The target is an HPr domain-containing protein from Oceanospirillum.

Target sequence: MLDFTVMVTNSKGFHLRPASQLLQLVSKLEATVTLRHPASGRKADCRNMMALMLMSSPKDTEFVIEVMAECEAHELAAKAQIIKLFDNGFNEHS

Starting nanobody, numbered sequentially along the chain: EVQLVESGGGLVQPGRSLTLSCAASGFTSSSSITGWYRQAPGKQRELVAAIDEGLAADADSVKGRFTISRDNAKNSIYLQMNSLRPEDTALYYCARMRFRGGRLVADVWGQGTQVTVSS

Predicted complex (target, then binder):
């Protein structure tokens, strides 16, 4: 298992469209991925769209991502892709 | 005035299907996050399906059986309920949701439409 922090950087925040992008990315990974909001204790399985939608949060929210895969190489690959998605602001620039 | 009016509820047998409708007025449903909640007797309201633009989701409790959709021309939202079970018996509410205080919350509710599933 591997965990790491990500931040919501897009102005509209983490809402249903970013949640769908995270789900689509995770659906292609050989990993179990959990999104946690440590400040509130909320968490969601990233393969569950309704759970992700309920994690809706504004810009500058900090999440912890937990990744579990068959091997560390798969966990590191998943981390790299998920970090890129958050750093790109879910491809939303406004 | 912003309003949501649900219709299409009724008494159905287990395994059957039902379509709920929600007419929106006073706002454009396609520019909002909208969804369907249900409340069974003695329980809290539960979000069962939501839609934003072209993206839809359903809850695990109804996974694969309920489908939310939207007709932008009629400013209406629909819930197709298939393979109904007695535990789906509830008052079903259409809701508009907004982002407030860092959370997605429902801020407009309809009066609800009753769905009863019994053999």
């Amino acid at each position: 298992m591997l965990d790491f922090t990500v931040m919501v950087t897009n102005s509209k925040g983490f809402h249903l469209r970013p949640a769908s992008q995270l789900l689509q990315l995770v659906s292609k990974l050989e990993a179990t991925v959990t999104l946690r909001h440590p400040a509130s204790g909320r968490k969601a399985d990233c393969r569950n769209m309704m759970a992700l939608m309920l994690m809706s949060s504004p810009k500058d929210t900090e999440f912890v991502i937990e990744v579990m895969a068959e091997c560390e190489a798969h966990e590191l690959a998943a981390k790299a892709q998920i970090i890129k998605l958050f750093d790109n602001g879910f491809n939303e620039h406004s | 005035e912003v309003q949501l009016v649900e219709s299409g509820g009724g008494l159905v047998q287990p395994g059957r299907s039902l379509t709920l409708s929600c007419a929106a007025s006073g706002f454009t449903s396609s520019s909002s996050i909208t969804g369907w909640y249900r409340q069974a007797p003695g329980k809290q309201r539960e979000l069962v399906a939501a839609i934003d633009e072209g993206l839809a989701a359903d809850a695990d409790s109804v996974k694969g059986r309920f489908t939310i959709s939207r007709d932008n021309a009629k400013n209406s939202i629909y819930l197709q309920m298939n393979s109904l079970r007695p535990e789906d018996t509830a008052l079903y509410y259409c809701a508009r949701m907004r982002f407030r205080g860092g959370r997605l919350v429902a801020d407009v509710w309809g009066q609800g439409t009753q769905v009863t599933v019994s053999s």

All structures described here are computed, and every effect on binding is inferred from those predictions rather than measured.

## Round 1

The combined effect of the binder edits A50Y and D58V in CDR2 and G102K in CDR3 is to reduce predicted binding. Neither the variant nor the starting design adopts a reliable pose, so contacts cannot explain the difference. The starting design remains the reference, the best design so far and the basis for the next edits.

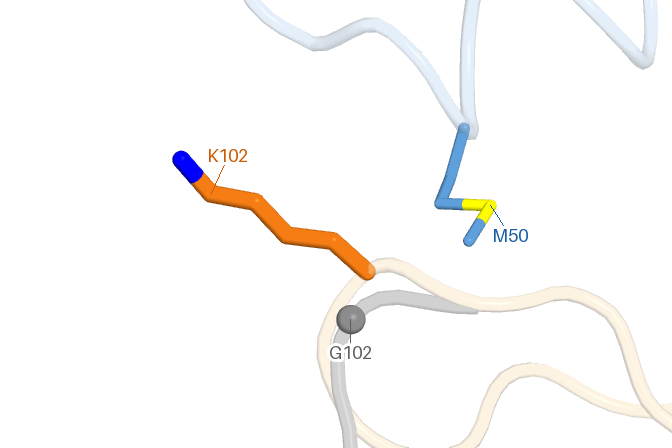
G102K near target M50, with the old binder laid onto the new pose; old side chains are gray, new ones orange and target residues blue. Each close-up shows one of several predicted models, with close polar atoms joined by dashes; a bond that most other predictions lack is treated as absent in the text.

## Round 2

Set against the reference, the variant with E53D and A57G in CDR2 and L104G in CDR3 is predicted to bind more weakly. All three edits shorten a side chain, but with the binder's placement still uncertain, no structural cause can be assigned. None is kept.

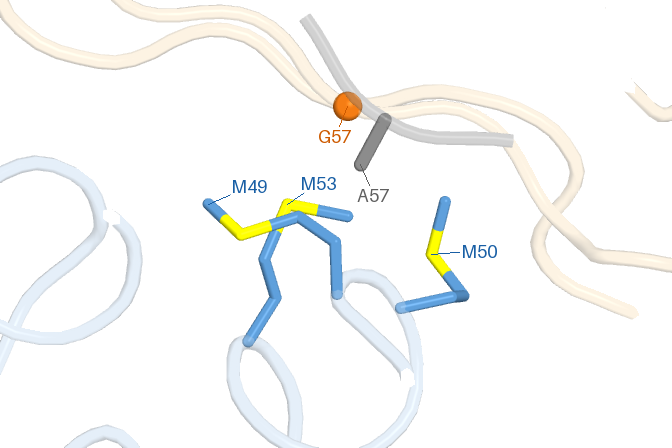
A57G beside target M49, M50 and M53.

## Round 3

The F99R variant is expected to bind about as strongly as the reference. Exchanging an aromatic ring in CDR3 for a flexible, positively charged side chain leaves the pose unresolved, and F99 stays.

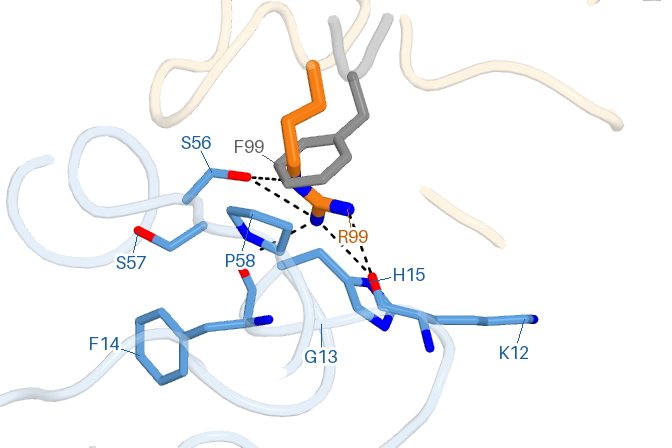
F99R with target K12 to H15 and S56 to P58.

## Round 4

The prediction for D52E with A56T, both in CDR2, is that they strengthen binding. A defined pose emerges, in which E52 lies against target L16 and hydrogen-bonds to its backbone, while T56 only grazes target M49. Glutamate's extra methylene plausibly brings the carboxylate within reach of the backbone, although the two edits are not tested separately. This variant becomes the reference.

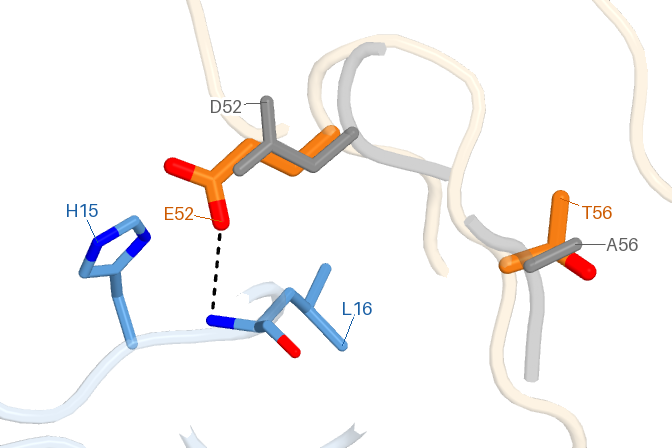
D52E and A56T, shown with target H15 and L16.

## Round 5

Together, E52D and A59G in CDR2 lower predicted binding. D52 still rests on target L16 but loses the backbone hydrogen bond, whereas position 59 only brushes target M50 with either residue. This supports the inference that reach matters at position 52, though added flexibility from glycine may also contribute. Both edits are dropped.

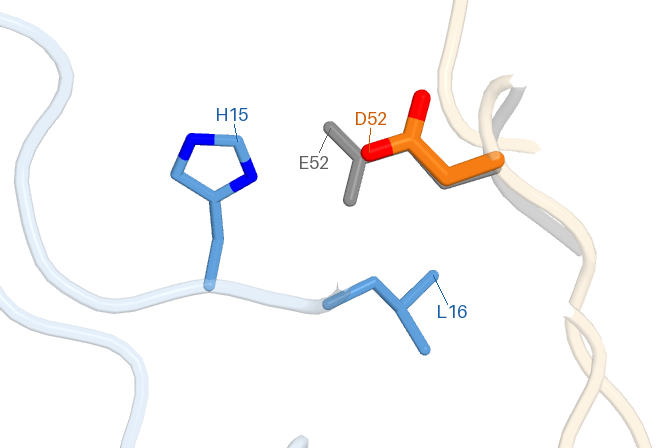
E52D beside target H15 and L16.

## Round 6

Compared with the reference, the variant carrying A50W and F99Y is predicted to bind far more weakly, and its pose becomes uncertain. In the reference, A50 lies at the edge of contact with target M50 and M53, and F99 rests on the target loop from S56 to P58. Tryptophan may be too large for the space beside the methionines, but the pairing prevents a firm attribution. Neither edit is retained.

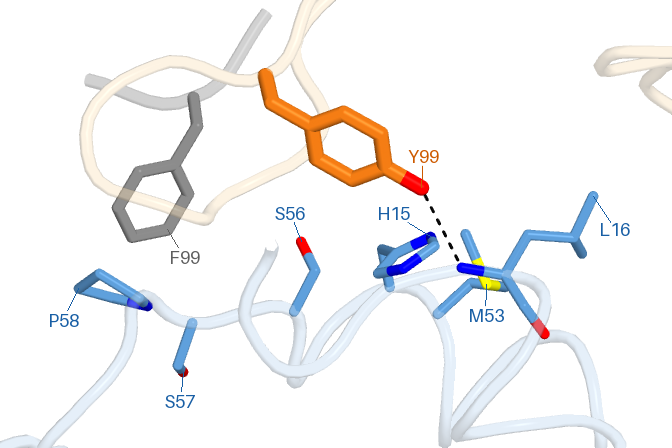
F99Y with target H15, L16, M53 and S56 to P58.

## Round 7

The variant with A57N and F99V is expected to bind far less strongly. It too lacks a dependable pose. A57 had nestled against target M49 and M50, a nonpolar surface that may suit an amide poorly, and valine offers less area than F99 to the target's S56 to P58 loop. Either could be responsible, and the reference stands.

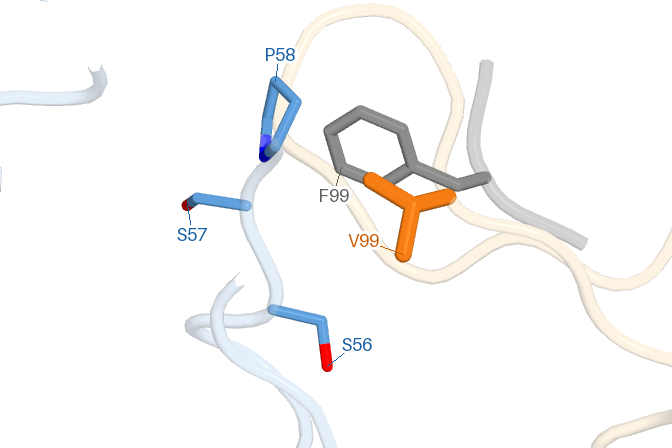
F99V beside target S56, S57 and P58.

## Round 8

The models suggest that L55I in CDR2, combined with F99Y, leaves binding about unchanged. I55 keeps leucine's contacts with target L16 and R17 and adds S20. Y99 lies against target H15 and S56 and hydrogen-bonds to the backbone of L16, while binder E52 loses its own bond there. Binder G102 and L104 gain backbone hydrogen bonds to target S57 and S56, respectively.

Gains and losses appear to balance, and the edits are not adopted. That tyrosine is tolerated here points toward A50W as the likelier problem in round 6.

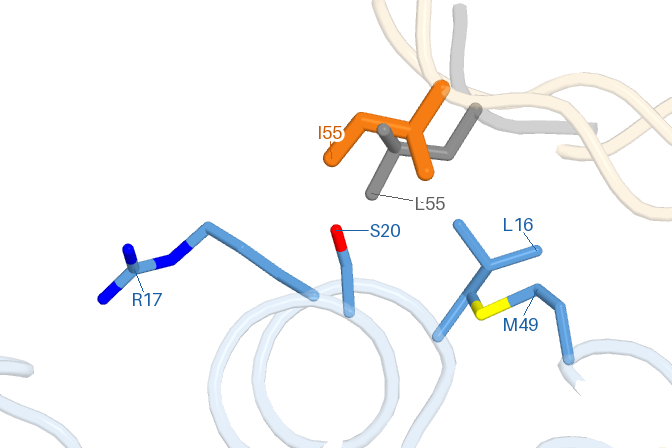
L55I with target L16, R17, S20 and M49.

## Round 9

The effect of L104Y in CDR3 is a large increase in predicted binding. Where leucine met only target M53, tyrosine spans H15, M53 and S56 and hydrogen-bonds to the backbone of L16. Binder F99 shifts away from target S57 onto K12, F14 and H15, and binder E52 gives up both its packing and its hydrogen bond with target L16.

Because the edit is made alone, the gain belongs to it. The likely reason is that the ring bridges two stretches of the target while carrying a hydroxyl to an available backbone partner. This variant is the new reference.

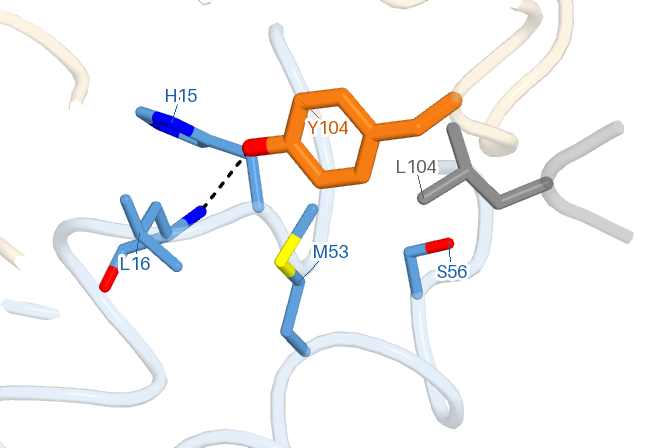
L104Y among target H15, L16, M53 and S56.

## Round 10

Set against this reference, the F99R variant is predicted to bind about equally well. Phenylalanine lay against target K12, F14, H15 and S56. Arginine keeps the H15 contact and hydrogen-bonds to S56 and to the backbones of K12, F14 and S57. These bonds may only repay the cost of losing the ring and stripping water from a charged group. F99 is retained.

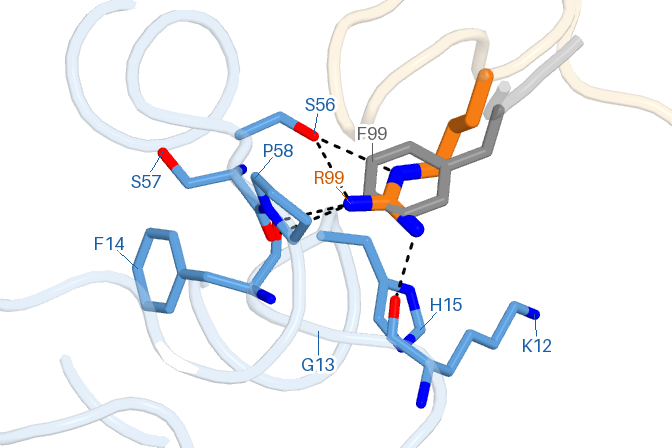
F99R with the target loops K12 to H15 and S56 to P58.

## Round 11

The variant combining L55Y with G101K and G102R in CDR3 is expected to bind far less strongly. Y55 keeps the contacts with target L16, R17 and S20 and adds a hydrogen bond to R17, while K101 finds no lasting partner. The backbone of G102 had hydrogen-bonded to target S56 and S57, but R102 merely leans on P58.

Binder E52 regains target L16, yet F99 loses target K12 and F14, and Y104 loses target H15. Replacing the glycines may distort CDR3, and all three edits are discarded.

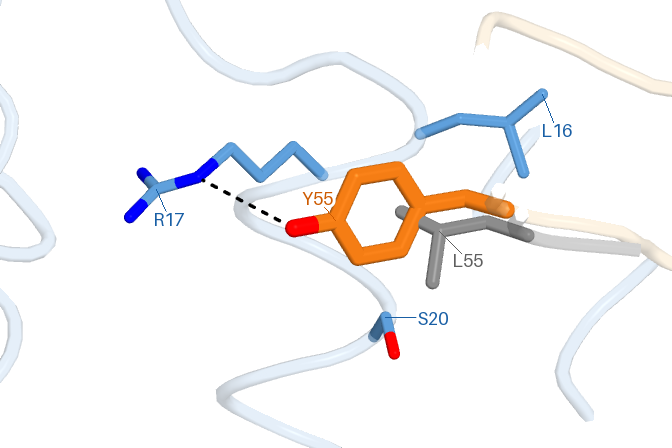
L55Y against target L16, R17 and S20.

## Round 12

The prediction for L55H, D58L and G102A is that they weaken binding greatly. H55 preserves leucine's contacts and adds a hydrogen bond to target S20, and position 58 remains marginal to target M50. A102 keeps the bond to target S56 and rests on S57 and P58, but the backbone pairing with S57 disappears, as does binder F99's contact with target F14. Even a methyl group may disturb this loop, although the edit is not isolated. The reference is unchanged.

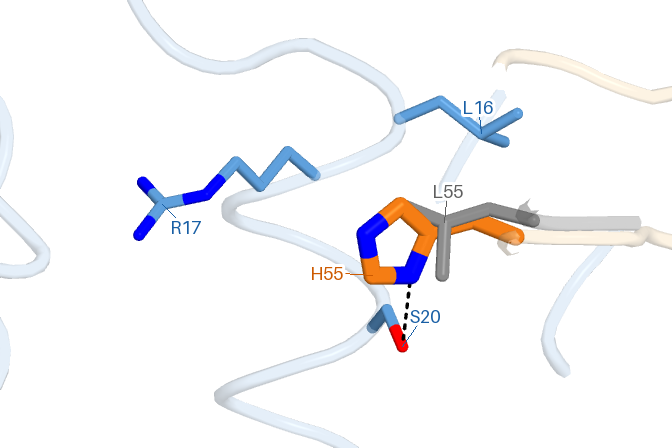
L55H against target L16, R17 and S20.

## Round 13

On its own, M97F in CDR3 sharply reduces predicted binding. Both residues contact target M53, so the differences lie elsewhere: binder F99 loses target F14 and S56, and binder G102 loses its bond to S56, although E52 regains contact with target L16. A rigid ring probably displaces the loop where flexible methionine could adapt. M97 stays.

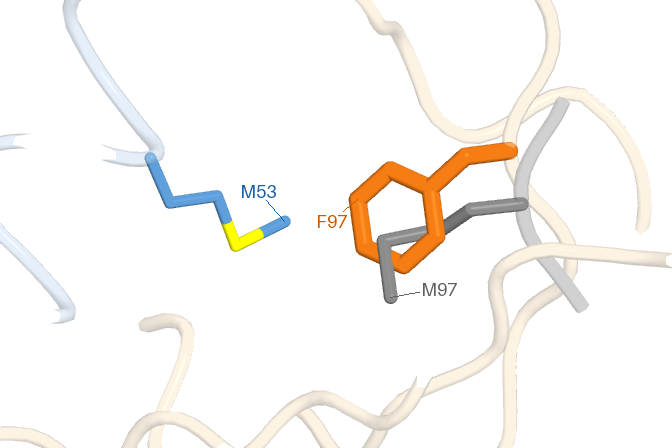
M97F beside target M53.

## Round 14

Relative to the reference, the variant with I33T in CDR1, L55D and F99R is predicted to bind more tightly. I33 only skimmed target L16 and M53, and T33 makes no consistent contact. D55 stays against target L16, R17 and S20 and hydrogen-bonds to S20; its negative charge may also suit the nearby R17. R99 repeats the network of round 10, and binder E52 recovers its packing and backbone bond with target L16 while adding a hydrogen bond to H15.

Since F99R alone made little difference, the gain presumably requires I33T, L55D or some interplay among the edits. All three enter the new reference.

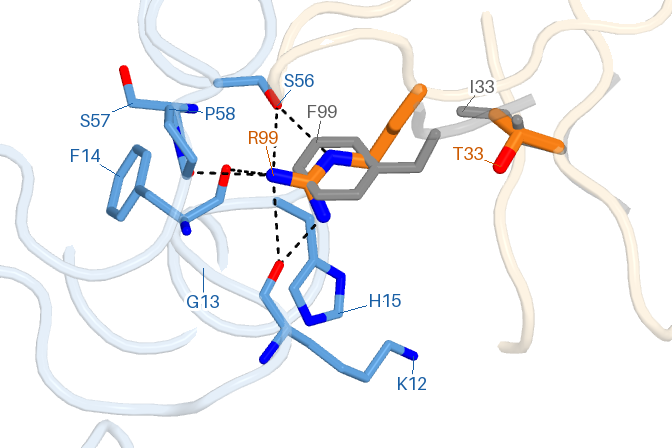
F99R and I33T, shown with target K12 to H15 and S56 to P58.

## Round 15

The G102I variant is expected to bind far less strongly. Glycine's backbone hydrogen bonds to target S56 and S57 give way to a glancing contact, and binder R103 comes away from target R42. This single edit supports what rounds 11 and 12 suggested: the close approach of the two backbones seems to depend on glycine's small size or conformational freedom. G102 is kept.

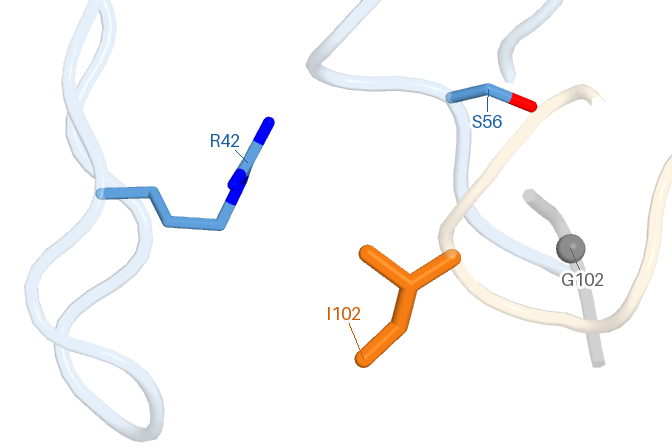
G102I near target R42 and S56, with the old binder laid onto the new pose.

## Round 16

The models suggest that R103G and Y104M, both in CDR3, weaken binding. Glycine removes a positive charge close to target R42, but also the packing against it. M104 contacts target M53, L54 and S56 and pairs with the L54 backbone, yet lacks tyrosine's links to H15 and L16. Binder D55 also loses its bond to target S20, and A57 its contact with target M50. These losses apparently outweigh any relief of repulsion, and neither edit is kept.

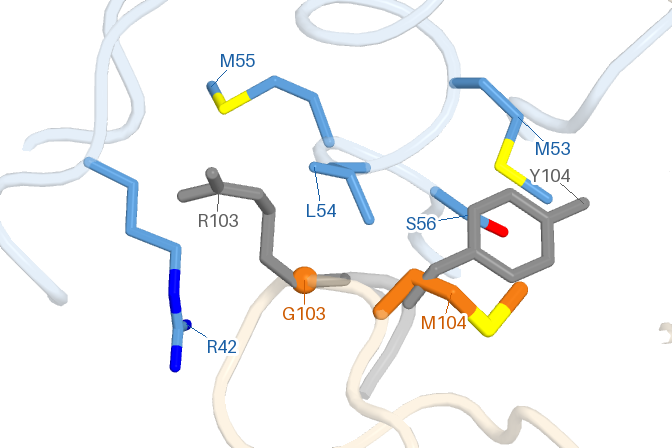
Y104M and R103G near target R42 and M53 to S56, with the old binder laid onto the new pose.

## Round 17

The joint effect of I51M in CDR2, R99Y and R103N is to lower predicted binding. Position 51 scarcely reaches target L16 in either form. Y99 preserves the bonds to the backbones of target K12, F14 and S57 but not the bond to S56. N103 sheds both the like-charge proximity and the packing with target R42. Either lost contact could account for the decline, and the reference stands.

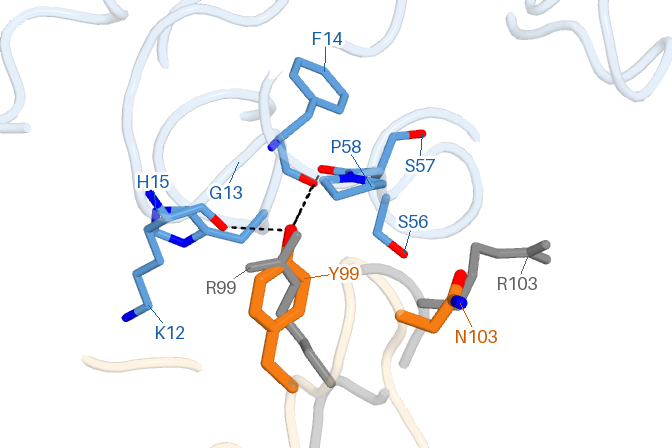
R99Y and R103N, shown with target K12 to H15 and S56 to P58.

## The final design and what the target favors

The best design is that of round 14, which carries I33T, D52E, L55D, A56T, F99R and L104Y. It has a confidently modelled interface and is predicted to bind far better than the starting nanobody.

Final sequence: EVQLVESGGGLVQPGRSLTLSCAASGFTSSSSTTGWYRQAPGKQRELVAAIEEGDTADADSVKGRFTISRDNAKNSIYLQMNSLRPEDTALYYCARMRRRGGRYVADVWGQGTQVTVSS

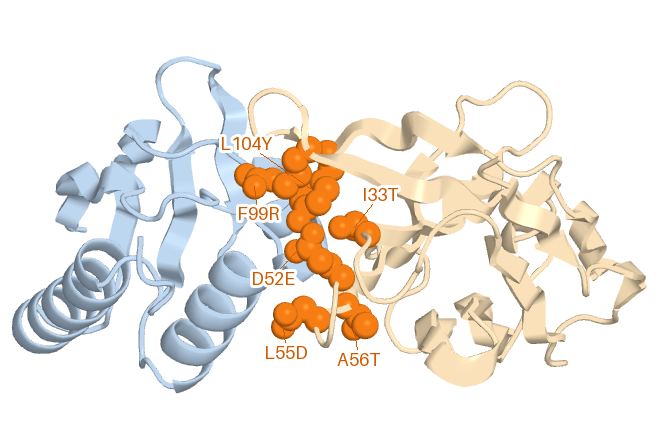
The whole final complex, with the target pale blue, the binder pale orange and side chains that differ from the start as orange spheres.

The predictions favor a binder whose CDR3 engages the target backbone around K12 to L16 and S56 to S57. Single edits give the firmest evidence: tyrosine at binder position 104 to span target H15 and M53 and bond to L16, glycine at 102 to pair with target S57, and flexible methionine at 97 against target M53. Position 99 accepts either phenylalanine for packing or arginine for hydrogen bonding.

Evidence from combined edits favors glutamate at binder position 52, long enough to reach target H15 and L16, and aspartate at 55 beside target R17 and S20. The target's methionine patch of M49, M50 and M53 is covered by the binder's small A50 and A57 and framework L47. Binder D60 bonds to target N48, though it is untested, and R103 lies against target R42 despite their like charges.

The predictions argue against replacing G102 or placing phenylalanine at 97 and, less certainly, against large aromatics at 50, asparagine at 57 and a shorter acid at 52. An added hydrogen bond is not sufficient by itself: the favored designs gain polar contacts while preserving the close fit of CDR3.